Engineer: The binder covers a patch of ribosomal protein uL6 made of a helix, a strand and nearby loops.

The target is: MSRVAKYPVKVPAGVDIKLDGETLTVKGSQGTLSMSVHKDVVIGQEDGQLTFTPSEAAKSWAMVGTTRALVQNLVTGVSEGFTKSLEIIGVGYRAQAKGQTLNLSLGFSHPVDYQLPEGVVAETPKNTVIVLKSADKQKLGQVAAEIRAFRPPEPYKGKGVRYADEQVRRKEAKKK

The starting binder, with two helices, is: DEKLIDELEYSAVQQLLPAIKARRAVAEGGLSERTARELRSIARRARRIARMLREAAEELKRQ

The two are predicted to dock like this:
């Protein structure tokens, strides 16, 4: 049994929770997010906290821990927000955010125009740095991964798009 | 050949763009389950092709 599954999620001031059937809606200063609640999990609301227990149909506590983690992310996202930064390495490689479009020059014959989904904002404080912000942690991670995937860091010179906290292992230039 | 390597790498990007669009269409909802299933399959295949193109480009770099 996971200890995470037994710990409640604290609901900070300014965050509103609505549980309507199978849908949990969380509203805060950074926006509003919803999720479907798995049938194996019962969410209770008491004393500014959300509690998570298995339903009568559940065969284990497995979904309880997963659900608690997802709800924690919703609460954190609508209250504080999430930020993820990307770095671009390579001569002539650059990015420019323009509204909901991120224009990427990554050494291809054409630039890549990436359309940001609703709820994700991109800023380019330098033309080699992309700062992504969202209340939705999953969407933020997906967007960061999609942008990095256009040109992942290559193993020899490290050229490409990387997460700011990513350690890129470089191969030695040896042949066999 | 540097030109072939660059072409393979850009072709991988051209596969990734429609995969992203397909994934987002499914995530937005409002599609029949049949259509959502087809778009997920299209996205998976496009990502597989992108990986193959990159693997080919990496192999050429090692020559």

Analyst: Residues numbered above 100 belong to the target, and the rest to the binder. All structures and changes in binding here are computed, not measured.

Engineer: Take lysine in place of Leu16, which rests on Ala149 and Phe150, and leucine in place of Arg24, which pairs with Glu146, hydrogen-bonds to Tyr114 and the Gln115 backbone, and touches Pro117. Better, worse or the same as the start?

Analyst: Far worse, with no reliable pose predicted. Charge on a greasy patch and lost polar bonds could both hurt. The start remains the running best.

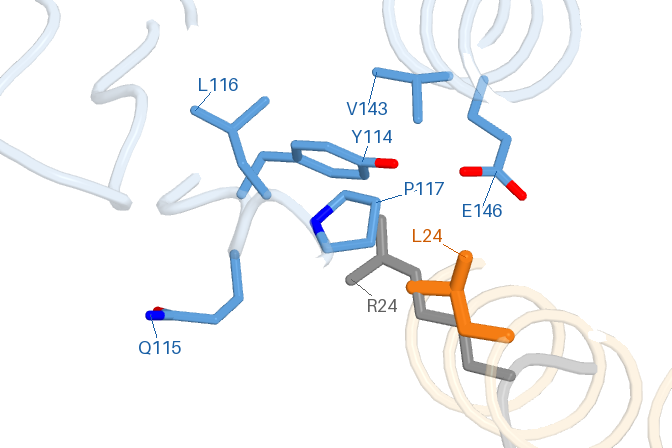
Leucine in place of Arg24 near Tyr114 and Glu146, with the old side chain gray, the new orange and target residues blue. Each close-up shows one of several predicted models, with close polar atoms joined by dashes; the text counts only contacts that most of the models share.

Engineer: Good or bad for binding: lysine in place of Glu9, which pairs with Arg151, and glutamate in place of Ile20, which contacts Tyr114, Glu146 and Phe150?

Analyst: Very bad, in prediction, and the pose is uncertain. Each swap probably brings like charges together.

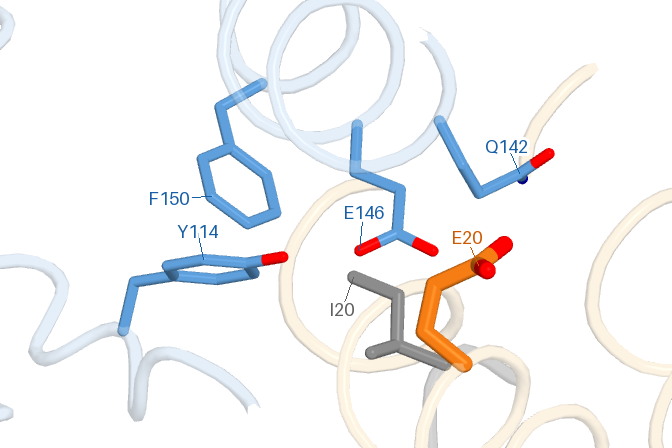
Glutamate in place of Ile20, with Tyr114, Glu146 and Phe150.

Engineer: What's the verdict on threonine in place of Arg24, with phenylalanine in place of Arg54, which touches Pro152 and hydrogen-bonds to the backbone of Ala149 and Phe150?

Analyst: Unfavourable, with weaker predicted binding. Phe54 meets Phe108 and Phe150, Arg23 bonds to Tyr114, and Lys61 nears the like-charged Arg151. Thr24 makes no lasting contact, so losing arginine's network may be the cost.

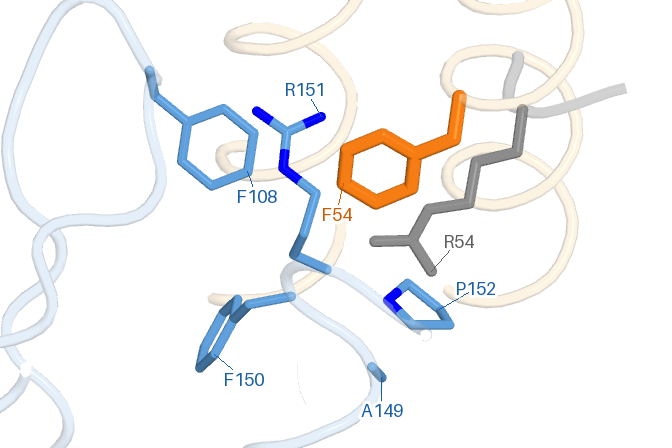
Phenylalanine in place of Arg54, with Phe108 and Phe150.

Engineer: How does a mutant rank with arginine in place of Ile20 and valine in place of Ile42, which has no stable target contact?

Analyst: Far below the running best, with no dependable pose predicted. Arginine may suit the surface of Phe150 poorly.

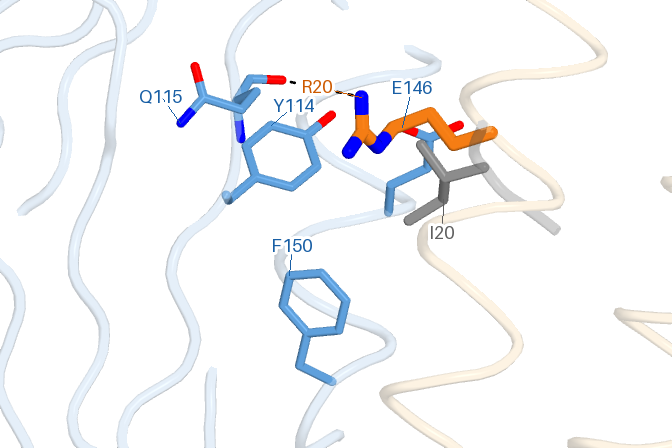
Arginine in place of Ile20, with Tyr114, Glu146 and Phe150.

Engineer: Is tryptophan in place of Glu9, with threonine in place of Tyr10, better, worse or the same? Tyr10 lies against Phe108 and His110.

Analyst: Predicted to be far worse. Trp9 contacts Phe108 and Arg151 without a salt bridge, Thr10 only grazes Ser109, and Arg54 loses its bond to Phe150. Lost charge pairing and aromatic packing probably both count.

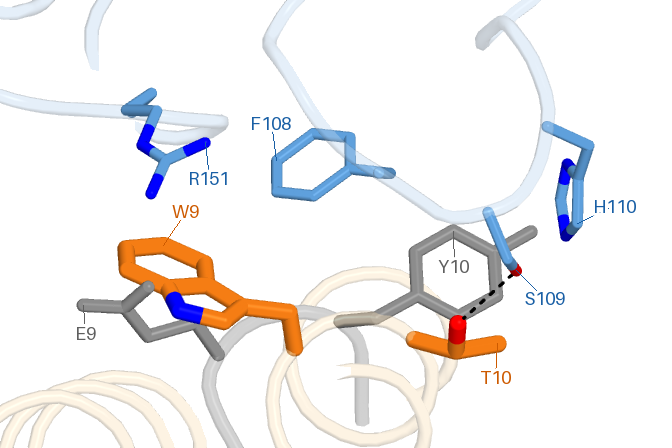
Tryptophan in place of Glu9 and threonine in place of Tyr10, with Phe108, His110 and Arg151.

Engineer: Good or bad: glutamine in place of Ile20 and tyrosine in place of Arg24, both Glu146's neighbours?

Analyst: Very bad, by prediction, with no trustworthy pose. Glutamine is presumably too polar, and tyrosine cannot form the salt bridge.

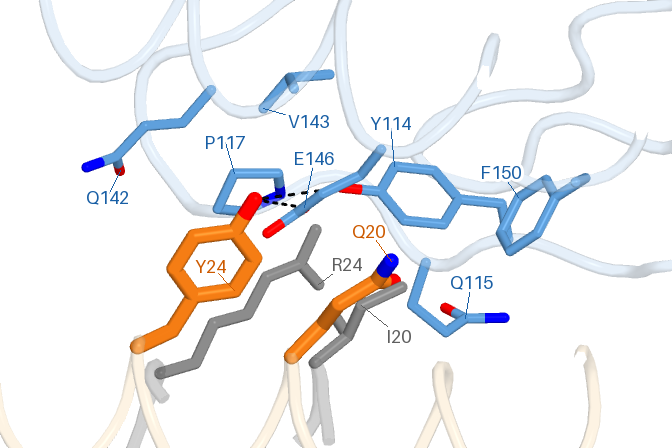
Glutamine in place of Ile20 and tyrosine in place of Arg24, with Tyr114, Glu146 and Phe150.

Engineer: Your verdict on aspartate in place of Glu9 and isoleucine in place of Tyr10?

Analyst: Strongly unfavourable for predicted binding. Asp9 keeps the salt bridge and touches Phe108, while Lys61 approaches Arg151. Ile10 meets Phe108 and Ser109 but misses His110, suggesting that tyrosine's reach matters.

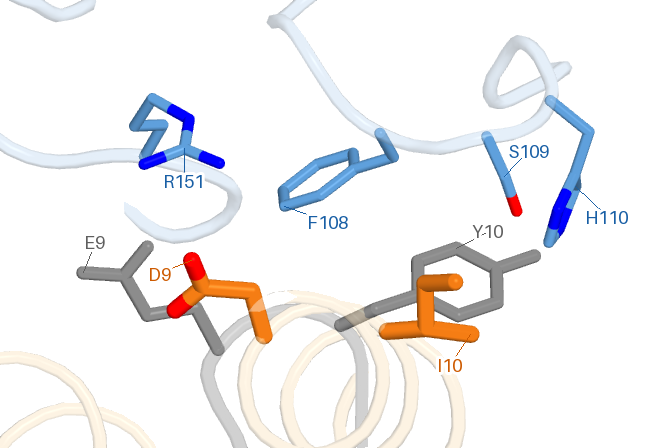
Aspartate in place of Glu9 and isoleucine in place of Tyr10, with Phe108, His110 and Arg151.

Engineer: Where would you rank leucine in place of Ile20, with proline in place of Arg23, which touches Gln142 and pairs with Glu146?

Analyst: Far below the running best, and the predicted pose is unreliable. Proline removes a charge and probably distorts the helix, so this says little about leucine.

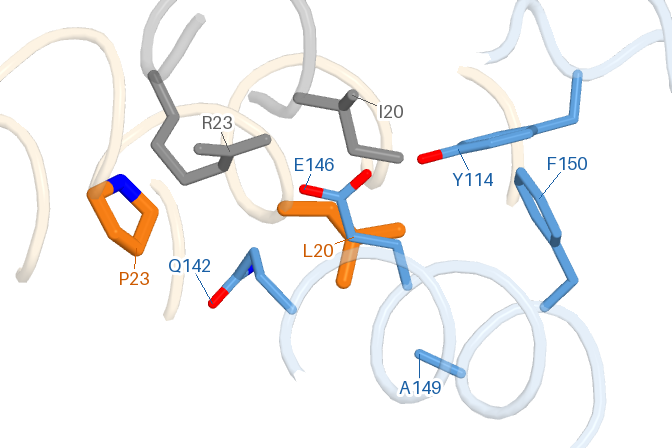
Leucine in place of Ile20 and proline in place of Arg23, with Gln142, Glu146 and Phe150.

Engineer: Better, worse or the same: histidine in place of Tyr10 and arginine in place of Glu58, which has no regular target partner?

Analyst: Worse, the prediction says. Arg58 finds no partner either. His10 keeps Phe108 but loses His110, perhaps because its ring is smaller.

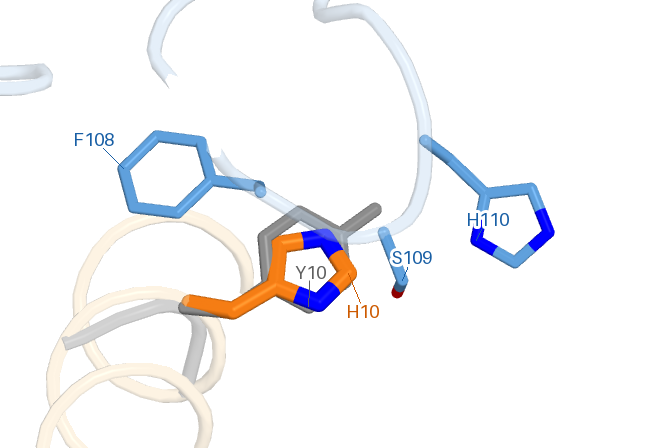
Histidine in place of Tyr10, with Phe108 and His110.

Engineer: Is combining isoleucine in place of Tyr10 with tyrosine in place of Arg24 good or bad?

Analyst: Predicted to be very bad, with no clear pose. The mutant may weaken both ends of the first helix's contact.

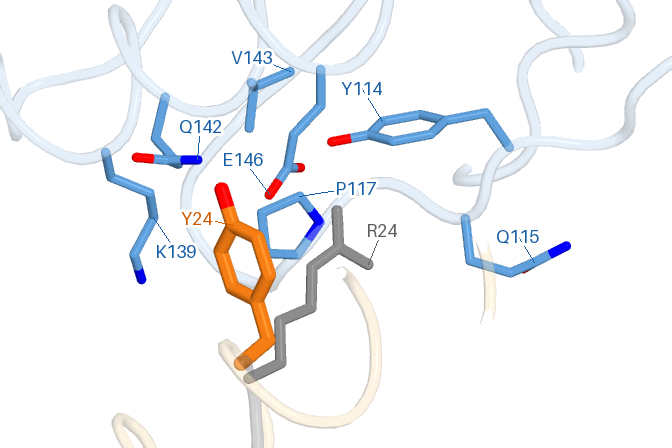
Tyrosine in place of Arg24, laid onto the earlier pose, with Tyr114 and Glu146.

Engineer: What's the verdict on serine in place of Arg24, with glutamine in place of Val13, which nestles against Phe108, Val112 and Phe150?

Analyst: Strongly unfavourable in prediction, leaving the pose in doubt. Glutamine likely fits that hydrophobic cluster badly, and serine lacks arginine's reach and charge.

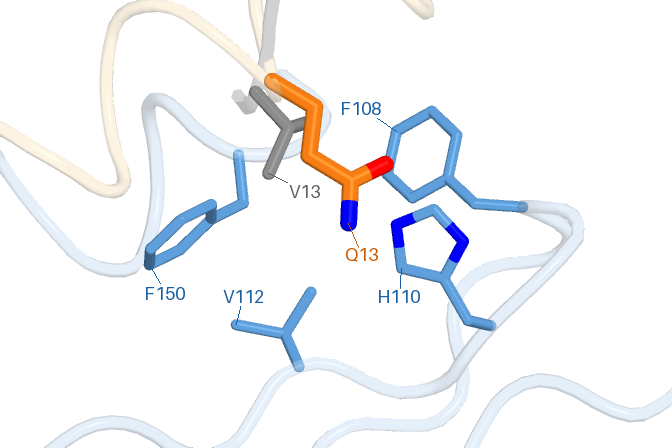
Glutamine in place of Val13, with Phe108, Val112 and Phe150.

Engineer: How does phenylalanine in place of both Ile20 and Arg54 rank?

Analyst: Above the running best in predicted binding, so both swaps carry forward. Phe20 lies on Glu146 and Phe150, and Phe54 on Phe108. Arg23 loses its packing on Gln142, and Lys61 nears Arg151. Aromatic packing may outweigh those costs, though neither swap earns the credit alone.

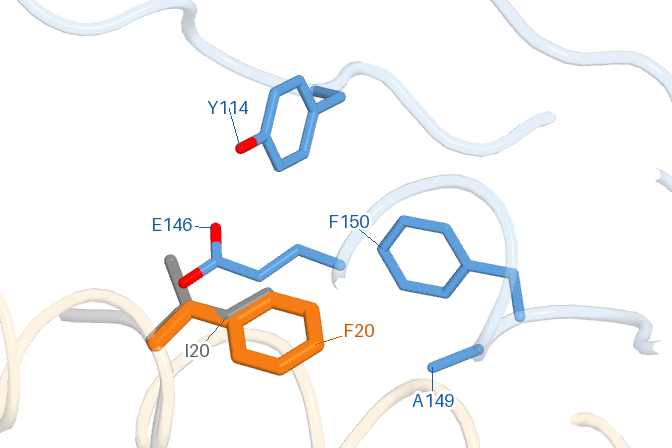
Phenylalanine in place of Ile20, with Glu146 and Phe150.

Engineer: Is alanine in place of both Val13 and Arg48 better, worse or the same? Arg48 has no lasting target contact.

Analyst: Better, as predicted binding goes, and this becomes the running best. Ala48 stays uninvolved, while Ala13 keeps Phe108 and Phe150. Tyr10 now reaches Val112, and Asp6 settles against Ser109 with a backbone-to-backbone hydrogen bond. A smaller residue 13 may let the helix sit closer.

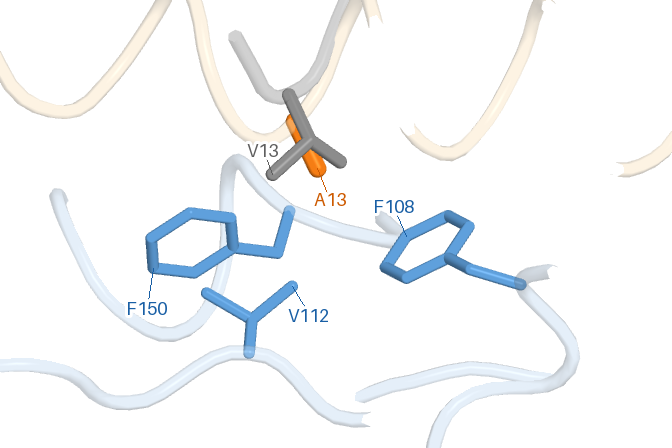
Alanine in place of Val13, with Phe108, Val112 and Phe150.

Engineer: Good or bad: alanine in place of Pro18 and leucine in place of Ile42, neither in steady contact with the target?

Analyst: Good for predicted binding, so both are kept. Contacts don't explain it, since neither new residue engages the target. Both favor helices more than their predecessors, which may steady the fold.

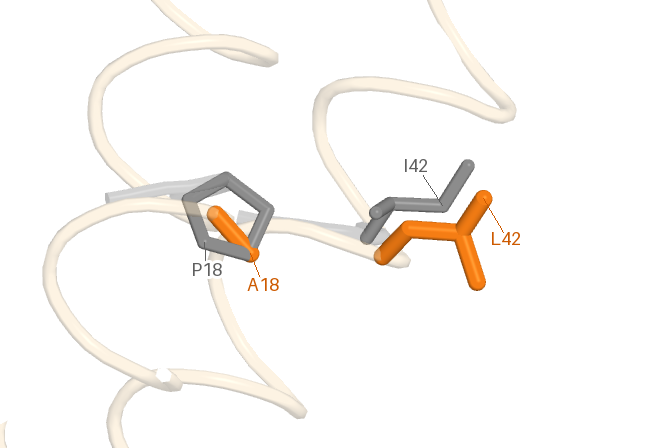
Alanine in place of Pro18 and leucine in place of Ile42, with no target residue close enough to draw.

Engineer: Your verdict on aspartate in place of Glu7, which brushes Ser109, and tyrosine in place of Phe20, which rests on Glu146 and Phe150?

Analyst: Strongly unfavourable, with no convincing pose predicted. The added hydroxyl may be hard to accommodate, or aspartate may weaken the helix.

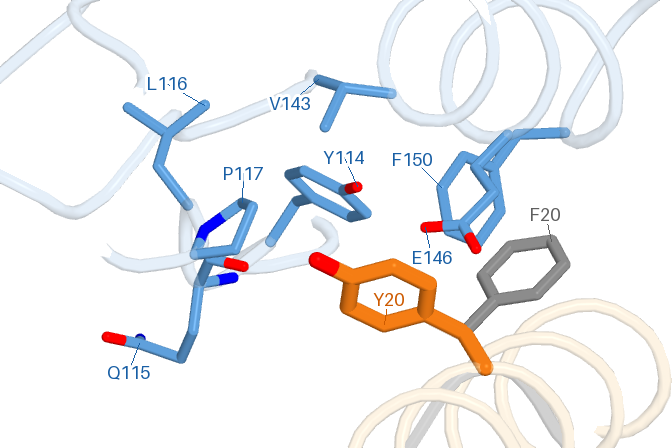
Tyrosine in place of Phe20, laid onto the earlier pose, with Tyr114, Glu146 and Phe150.

Engineer: How would you rank valine in place of both Asp6, which bonds to Ser109, and Arg47, which skims Ala149?

Analyst: Far below the running best in predicted binding, without a reliable pose. Asp6 bonds through its backbone, so lost side-chain bonds are no obvious explanation. Valine's branching may unsettle the helices.

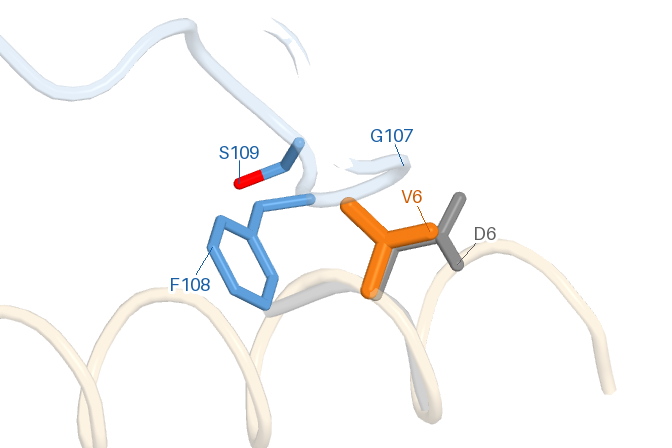
Valine in place of Asp6, laid onto the earlier pose, with Phe108 and Ser109.

Engineer: Which design is best overall?

Analyst: The one with Ala13, Ala18, Phe20, Leu42, Ala48 and Phe54. It is predicted to bind far better than the start, with a confidently modelled interface.

Its sequence is: DEKLIDELEYSAAQQLLAAFKARRAVAEGGLSERTARELRSLARRARAIARMLFEAAEELKRQ

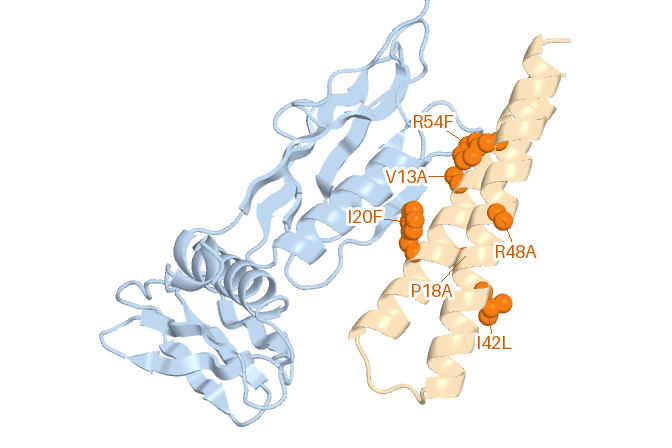
The final complex, with the target pale blue, the binder pale orange and changed side chains as orange spheres.

Engineer: What does this target want from a binder?

Analyst: The predictions favor hydrophobic cover for the target's Phe108 and Phe150: small Ala13, leucines at 16 and 17, and phenylalanines at 20 and 54. Around that, they favor Tyr10 reaching His110, an acid at 9 facing Arg151, Asp6's backbone bonded to Ser109, and arginines at 23 and 24 pairing with Glu146.

They argue against polar or charged side chains at 13, 16 and 20, shortening Tyr10, replacing Arg24, and proline within the first helix. Because the swaps came in pairs, each single-position preference is an inference.